A nanobody against a Methylomicrobium AIG2-like protein

A loop tryptophan, with several binder side chains gathered around it, was the landmark of this site. It belonged to the target, a gamma-glutamylcyclotransferase AIG2-like domain-containing protein from Methylomicrobium, and the binder was a nanobody (VHH). No binder was made or tested, and both structures and binding effects were computed.

Target sequence: MINDLLFVYGTLRRGSRHPLARLLAENAEWLGFAYFSGRLFDLGAYPGAVPSGDPAHRVRGELYRLDDPAAILPLLDRYEEFGEEFPEPNEFIRSLQAVRFKGCALKAWIYLYNWPTGNLTVPGQNHSHKLK

Starting nanobody: QVKLQQSGGGLVQPGGSLRLSCAASESFFRNSAMGWYRQAPGNQRELVATITSSGNPIYADSVKGRFTISRDNAKNTVYLQMNNLEPGDTAVYYCNLRFYDEDYGKLRYWGQGTQVTVSS

Here is the predicted structure of the unmutated complex.
Amino acid sequence: MINDLLFVYGTLRRGSRHPLARLLAENAEWLGFAYFSGRLFDLGAYPGAVPSGDPAHRVRGELYRLDDPAAILPLLDRYEEFGEEFPEPNEFIRSLQAVRFKGCALKAWIYLYNWPTGNLTVPGQNHSHKLK
Amino acid sequence: QVKLQQSGGGLVQPGGSLRLSCAASESFFRNSAMGWYRQAPGNQRELVATITSSGNPIYADSVKGRFTISRDNAKNTVYLQMNNLEPGDTAVYYCNLRFYDEDYGKLRYWGQGTQVTVSS
């Protein structure tokens, strides 16, 4: 059984021409806002999150239920360029992680940043859209 | 439309140095992450180095201490200084620009590639 929950963070805007927004609008149910125990980095062009055990670090995002995860996850992988067919190491990897949604811990898919973060700048615990 | 103009490269002896350049159109450079990948025959394209719009560099382990990436925002150009070159650095090097568009999502652009050959 493939988990059908997807946690989305960053610059996604419902109703836009954004490819991910259109894919989710047609193939998923928006459930609401959720939180991931992680640290959000500003990558210059878009954000990236990594897991964190620090209780001060959390990433706000949106939770979706995919209509058909077996069909949809490969399309999301292509958009994020995750997989063996893309240059190594992949910048983002798909990982199943615990998220907090309406007071409950749930497992959801997240695209996590996979490159080193030692020299990166963080915008803080509460991410805001910072498209330039 | 983004245009990436690569320059530099060529043939060098082991231990030598080369500097690669990649210029981007002004409209995309300021808020982009840029970097360099390389591809040797029979291998996948792999990350060499990348730098954020704020100047924060990231390097592959294989090139740390030998390669330096930098960017000149006034010239919309990213540079890769390659020192202490080894035969294993022989590859086609590709400039990459990563940009986010609110309506089109993540946009990724590649330069045409330039050959770097380290001859033993």
């Amino acid at each position: 059984m493939i988990n059908d929950l997807l946690f989305v963070y960053g610059t996604l805007r419902r109703g836009s021409r954004h490819p991910l927004a259109r894919l989710l609008a047609e193939n998923a149910e928006w459930l609401g806002f959720a939180y991931f125990s992680g640290r959000l980095f500003d990558l210059g062009a878009y954000p990236g999150a990594v897991p964190s055990g620090d209780p001060a670090h959390r990433v706000r995002g949106e939770l979706y239920r995919l209509d058909d995860p077996a069909a949809i996850l490969p399309l999301l992988d292509r958009y994020e360029e995750f997989g063996e067919e893309f240059p190594e190491p992949n910048e983002f990897i798909r990982s199943l992680q615990a998220v907090r949604f309406k007071g409950c811990a749930l497992k959801a898919w997240i695209y996590l940043y996979n490159w080193p973060t030692g020299n990166l700048t963080v915008p803080g615990q509460n991410h805001s859209h910072k498209l330039k | 439309q983004v245009k990436l103009q690569q320059s530099g490269g060529g043939l060098v002896q082991p231990g030598g140095s080369l500097r690669l350049s990649c210029a981007a159109s002004e409209s995309f450079f300021r808020n982009s992450a840029m970097g360099w990948y390389r591809q040797a025959p029979g291998n996948q394209r792999e990350l060499v180095a990348t730098i954020t719009s704020s100047g924060n560099p990231i390097y592959a382990d294989s090139v740390k201490g030998r390669f330096t990436i930098s960017r000149d925002n006034a010239k919309n150009t990213v540079y890769l200084q390659m020192n202490n070159l080894e035969p294993g650095d022989t590859a086609v090097y590709y400039c990459n620009l990563r940009f986010y568009d609110e309506d089109y999502g993540k946009l990724r652009y590649w330069g045409q590639g330039t050959q770097v050959t380290v001859s033993s």

Residues are numbered sequentially along each chain, with no antibody scheme. The tryptophan was target W115, and the site also held tyrosines Y46 and Y79 and glutamates including E80, E81 and E91. Each variant was compared with its parent sequence, the best design up to that point.

The binder received the CDR2 mutation N56D, and predicted binding was about unchanged. Asparagine had rested against target N119 and L120. Aspartate kept L120 and hydrogen-bonded to target T121, apparently an even trade. A contact between binder N31 and target K132 also disappeared. The parent sequence stayed.

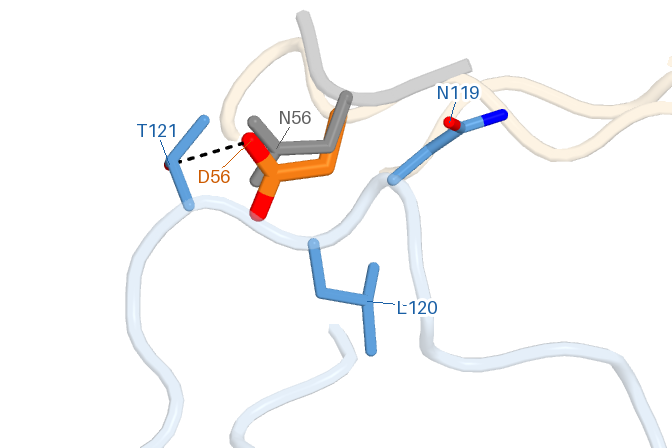
N56D beside target N119, L120 and T121, with the old side chain gray, the new one orange and target residues blue. These views use one predicted model apiece and draw its polar contacts as dashes; the text follows the consensus of the predictions, so the two can differ.

The Y104L variant, in CDR3, was predicted to bind about as strongly as the parent sequence. Tyrosine only grazed target H18 and P19, and leucine grazed P19 alone, so the ring probably contributed little. The mutation was not kept.

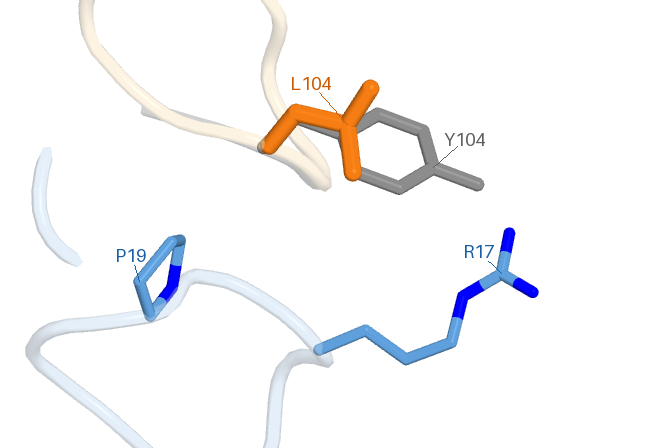
Y104L with target R17 and P19.

With R98D, in CDR3, predicted affinity diminished. Arginine had lain against target Y46 and W115, hydrogen-bonded to Y46 and formed a salt bridge with E91. Aspartate, shorter and carrying the same charge as E91, held no stable contact. Binder K106 also lost its hold on target Y46, Y79 and E80. New contacts from binder S53 and S54 around target L43 and G44 evidently did not compensate.

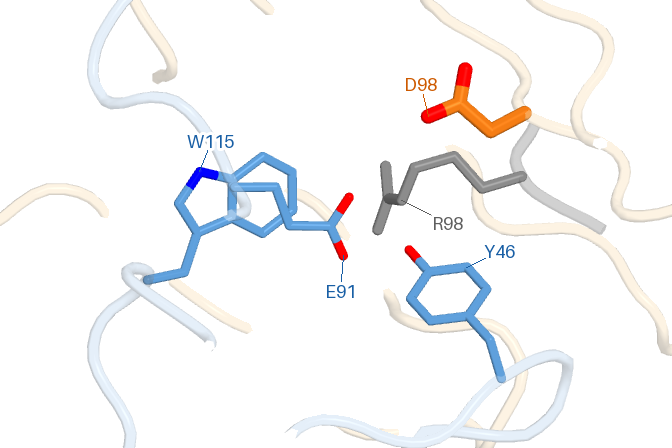
R98D with target Y46, E91 and W115.

Modelled affinity after R108H, also in CDR3, stood below that of the parent sequence. Arginine had made both a salt bridge with target E81 and a hydrogen bond to the backbone of target Y79. Histidine still touched E81 and hydrogen-bonded to it, but lost the charge pair and the backbone bond, the likely source of the decline.

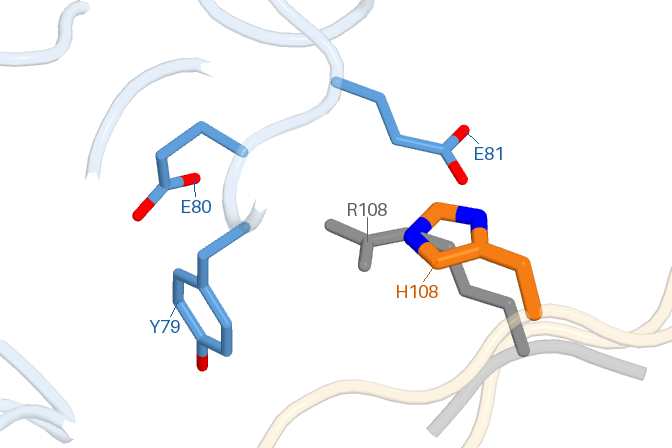
R108H with target Y79, E80 and E81.

R108K underperformed the parent sequence in the predictions. Lysine preserved the salt bridge with target E81 but missed the Y79 backbone. Positive charge alone therefore seemed insufficient: arginine's branched guanidinium group could serve both partners at once.

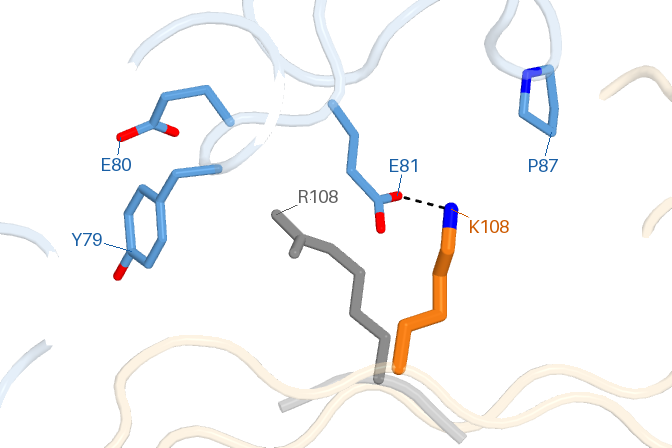
R108K with target Y79, E80, E81 and P87.

The mutation R108N brought a decline in predicted binding. Like histidine, asparagine hydrogen-bonded to target E81 without a salt bridge. All three replacements lacked the bond to the target Y79 backbone, which strengthened the inference that it mattered. Arginine stayed.

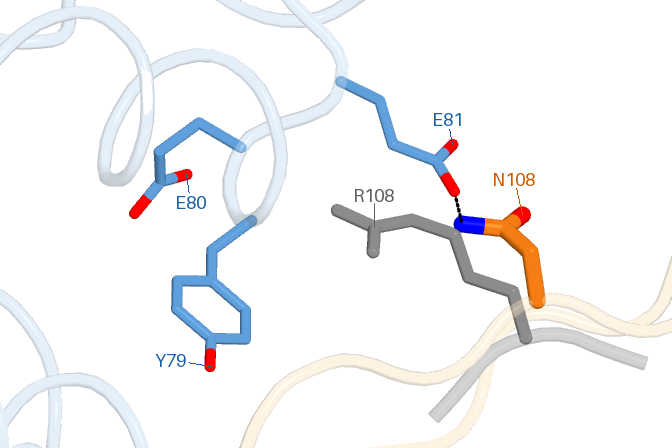
R108N with target Y79, E80 and E81.

The G105I variant, in CDR3, was expected to bind far less strongly. Glycine had only brushed target H18, P19 and Y79. The variant could not be placed reliably on the target, so there were no new contacts to interpret. A branched side chain may not have fitted there, or the loop may have needed glycine's unusual backbone freedom.

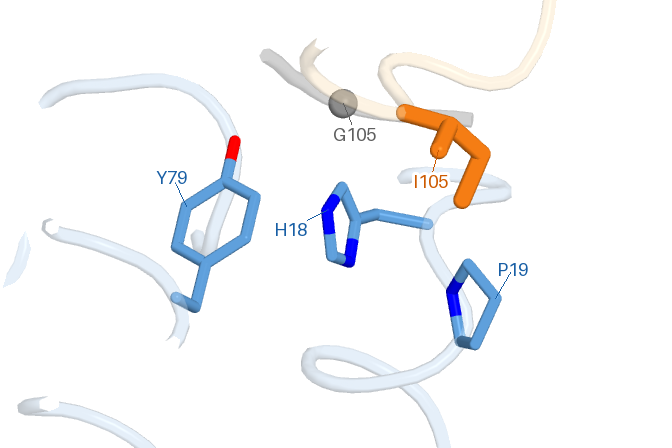
G105I with target H18, P19 and Y79.

With K106F, one position along, computed affinity diminished sharply. Lysine had lain along target Y46 and Y79 and paired its charge with E80, while its backbone hydrogen-bonded to Y79. The variant gave no trustworthy bound arrangement. Phenylalanine can stack with tyrosines, but it probably could not replace a flexible chain ending in a positive charge.

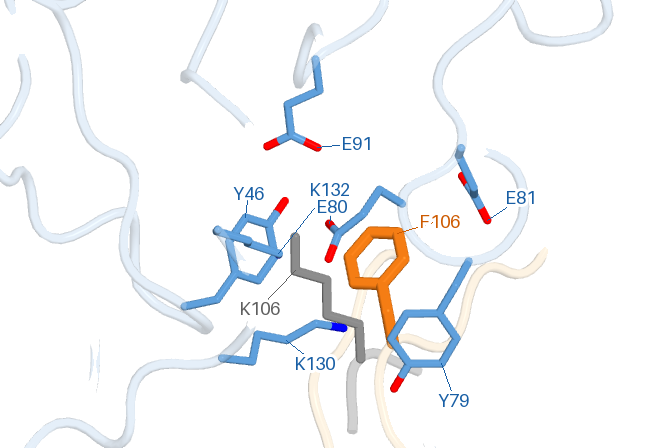
K106F with nearby target residues, including Y46, Y79 and E80.

Predicted affinity after I58R, in CDR2, stood below that of the parent sequence. Isoleucine had sat against target P116, whereas arginine leaned on L120. The hydrogen bond from binder Q44 to the target E84 backbone was also lost. A compact nonpolar side chain seemed better suited to this proline and leucine patch.

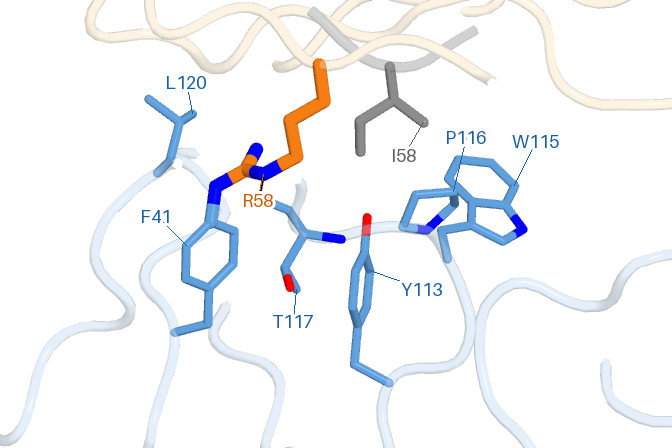
I58R with nearby target residues, including W115, P116 and L120.

K106S underperformed the parent sequence by a large predicted margin, and its complex could not be modelled with confidence. Serine is short and neutral, so it presumably could neither span target Y46 and Y79 nor pair with E80. Since small and large replacements both fared badly, bulk alone was an unlikely explanation.

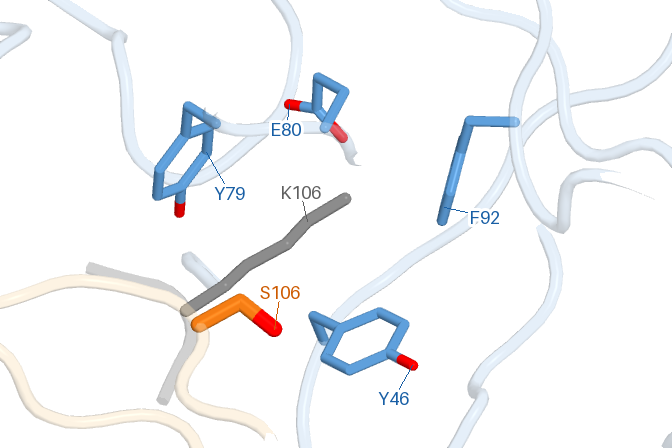
K106S with target Y46, Y79, E80 and F92.

The binder received Y104Q, with no clear change in predicted binding. Glutamine, like leucine, merely skimmed target P19 and gave up tyrosine's faint touch on H18. Aromatic, aliphatic and polar side chains thus fared alike at this peripheral position, and tyrosine stayed.

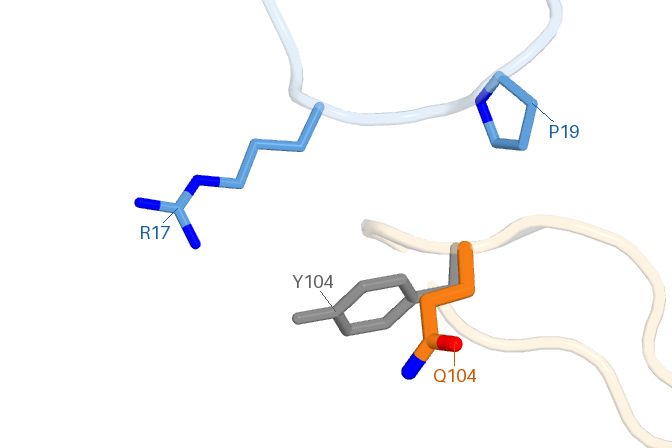
Y104Q with target R17 and P19.

The R108P variant was predicted to bind much less strongly, and no dependable complex emerged. Proline could supply neither of arginine's polar links to target Y79 and E81. It also restricts the backbone and lacks an amide hydrogen, which may explain why it cost more than the other replacements there.

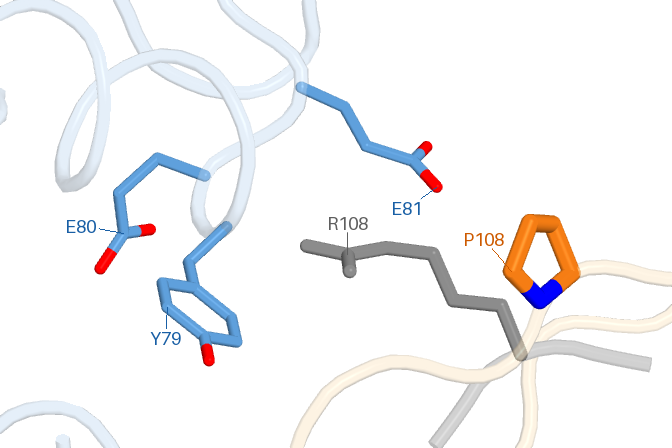
R108P with target Y79, E80 and E81.

With Y100S, in CDR3, modelled affinity fell. Tyrosine had nestled against target T11, Y46 and L131 and hydrogen-bonded to H18. Serine scarcely reached target A45 and Y46. It retained a hydroxyl, but the ring was probably needed to fill the space and carry that group to its partner.

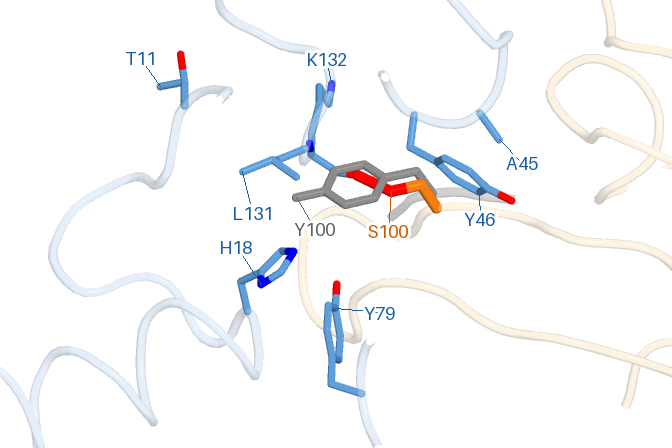
Y100S with nearby target residues, including T11, H18, Y46 and L131.

Computed affinity after N31D, in CDR1, stood about level with that of the parent sequence, which was retained. Asparagine had touched K132, the target's last residue, while aspartate only brushed target A45. The K132 contact had also vanished with N56D, Y104L and Y104Q at no evident cost, so it appeared dispensable.

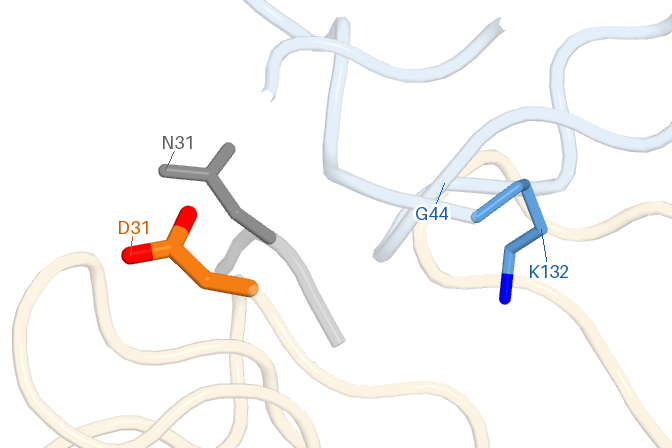
N31D with target G44 and K132.

R98I greatly underperformed the parent sequence in the predictions. Isoleucine kept none of arginine's contacts with target Y46, E91 and W115, and binder K106 lost its polar links to target Y79 and E80. Binder S53 again gained contacts with target L43 and G44. Both mutations at 98 disturbed K106, suggesting that arginine helped seat the loop. The contacts did not explain why isoleucine cost more than aspartate.

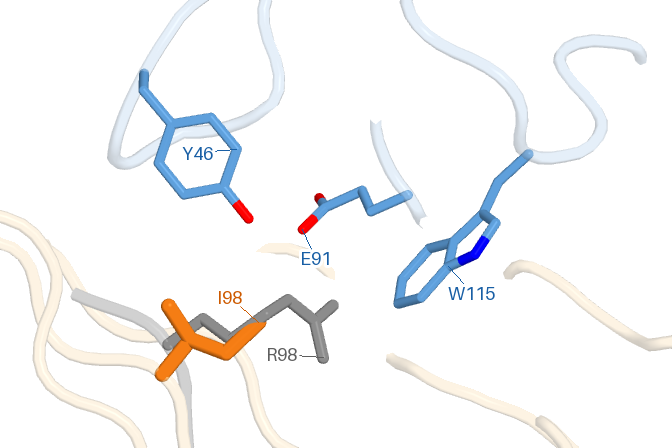
R98I with target Y46, E91 and W115.

The CDR2 mutation S53N left predicted binding about the same. Asparagine settled against target G44, which serine had hardly reached. The added contact was apparently too modest to matter, and the mutation was not kept.

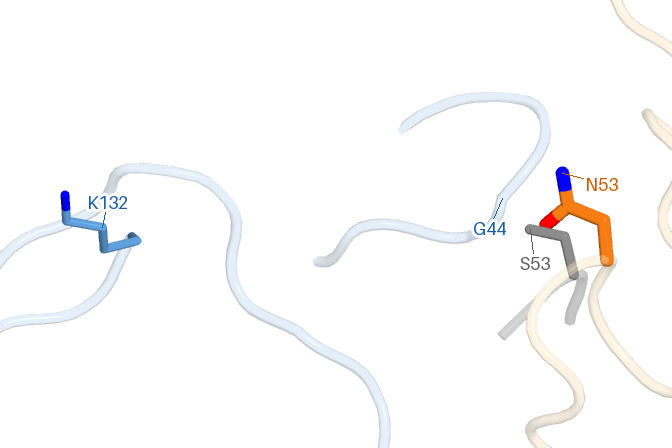
S53N with target G44 and K132.

The L107Q variant, in CDR3, was predicted to bind more strongly and became the new parent sequence. Neither leucine nor glutamine held a lasting contact with the target, so the contacts did not explain the gain. An indirect effect on the loop, between binder K106 and R108, was one possibility.

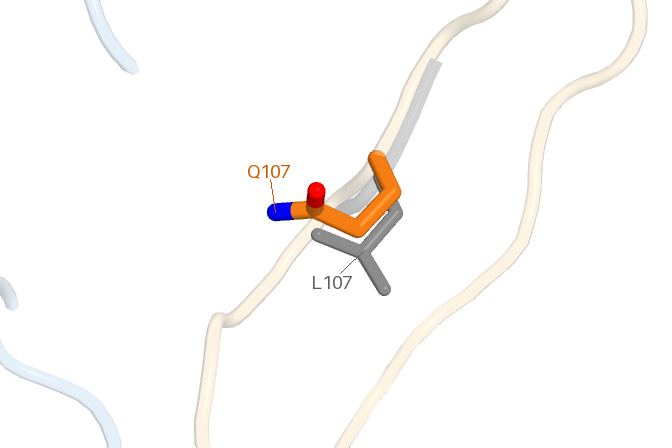
L107Q, with no target residue close enough to be drawn.

With S54Y added in CDR2, predicted affinity improved over the L107Q parent sequence. Serine had made no stable target contact. Tyrosine lay against target D42 and G44 and hydrogen-bonded to D42, so its longer reach probably recruited unused surface. The mutation was carried forward.

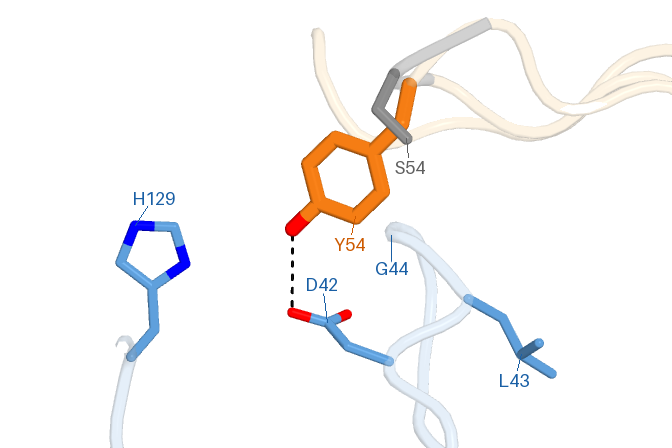
S54Y with target D42, L43, G44 and H129.

The best design overall was S54Y+L107Q, predicted to bind far better than the starting nanobody, with a confidently modelled interface.

Final sequence: QVKLQQSGGGLVQPGGSLRLSCAASESFFRNSAMGWYRQAPGNQRELVATITSYGNPIYADSVKGRFTISRDNAKNTVYLQMNNLEPGDTAVYYCNLRFYDEDYGKQRYWGQGTQVTVSS

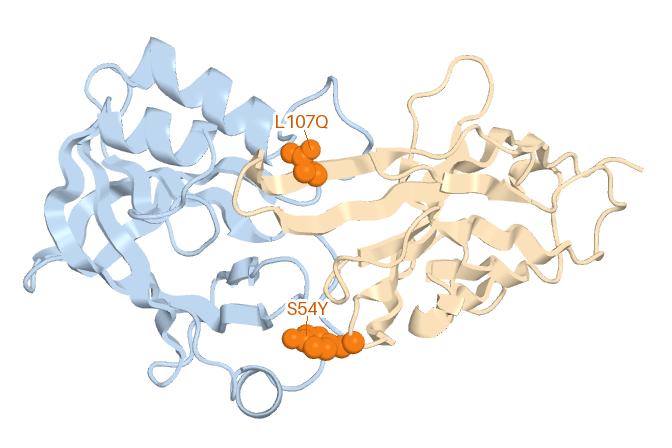
The whole final complex, with the target pale blue, the binder pale orange and the side chains of S54Y+L107Q as orange spheres.

Above all, the predictions favored long, positively charged CDR3 side chains matched to the target's tyrosines and glutamates. Binder R98 met target Y46, E91 and W115, binder K106 met Y46, Y79 and E80, and binder R108 bridged E81 and the Y79 backbone. On the binder they also favored glycine at 105, tyrosine at 100, nonpolar isoleucine at 58, glutamine at 107 and a tyrosine at 54 reaching target D42. Binder framework residues Y37, R45, L47 and W110 covered target P87, E88 and W115, though no variant tested their importance.

Binder positions 31, 53, 56 and 104 tolerated the mutations tried without benefiting. The changes to avoid, by these predictions, were shrinking Y100, putting arginine at 58, adding bulk at 105, and replacing R98, K106 or R108, where even lysine for arginine at 108 fell short.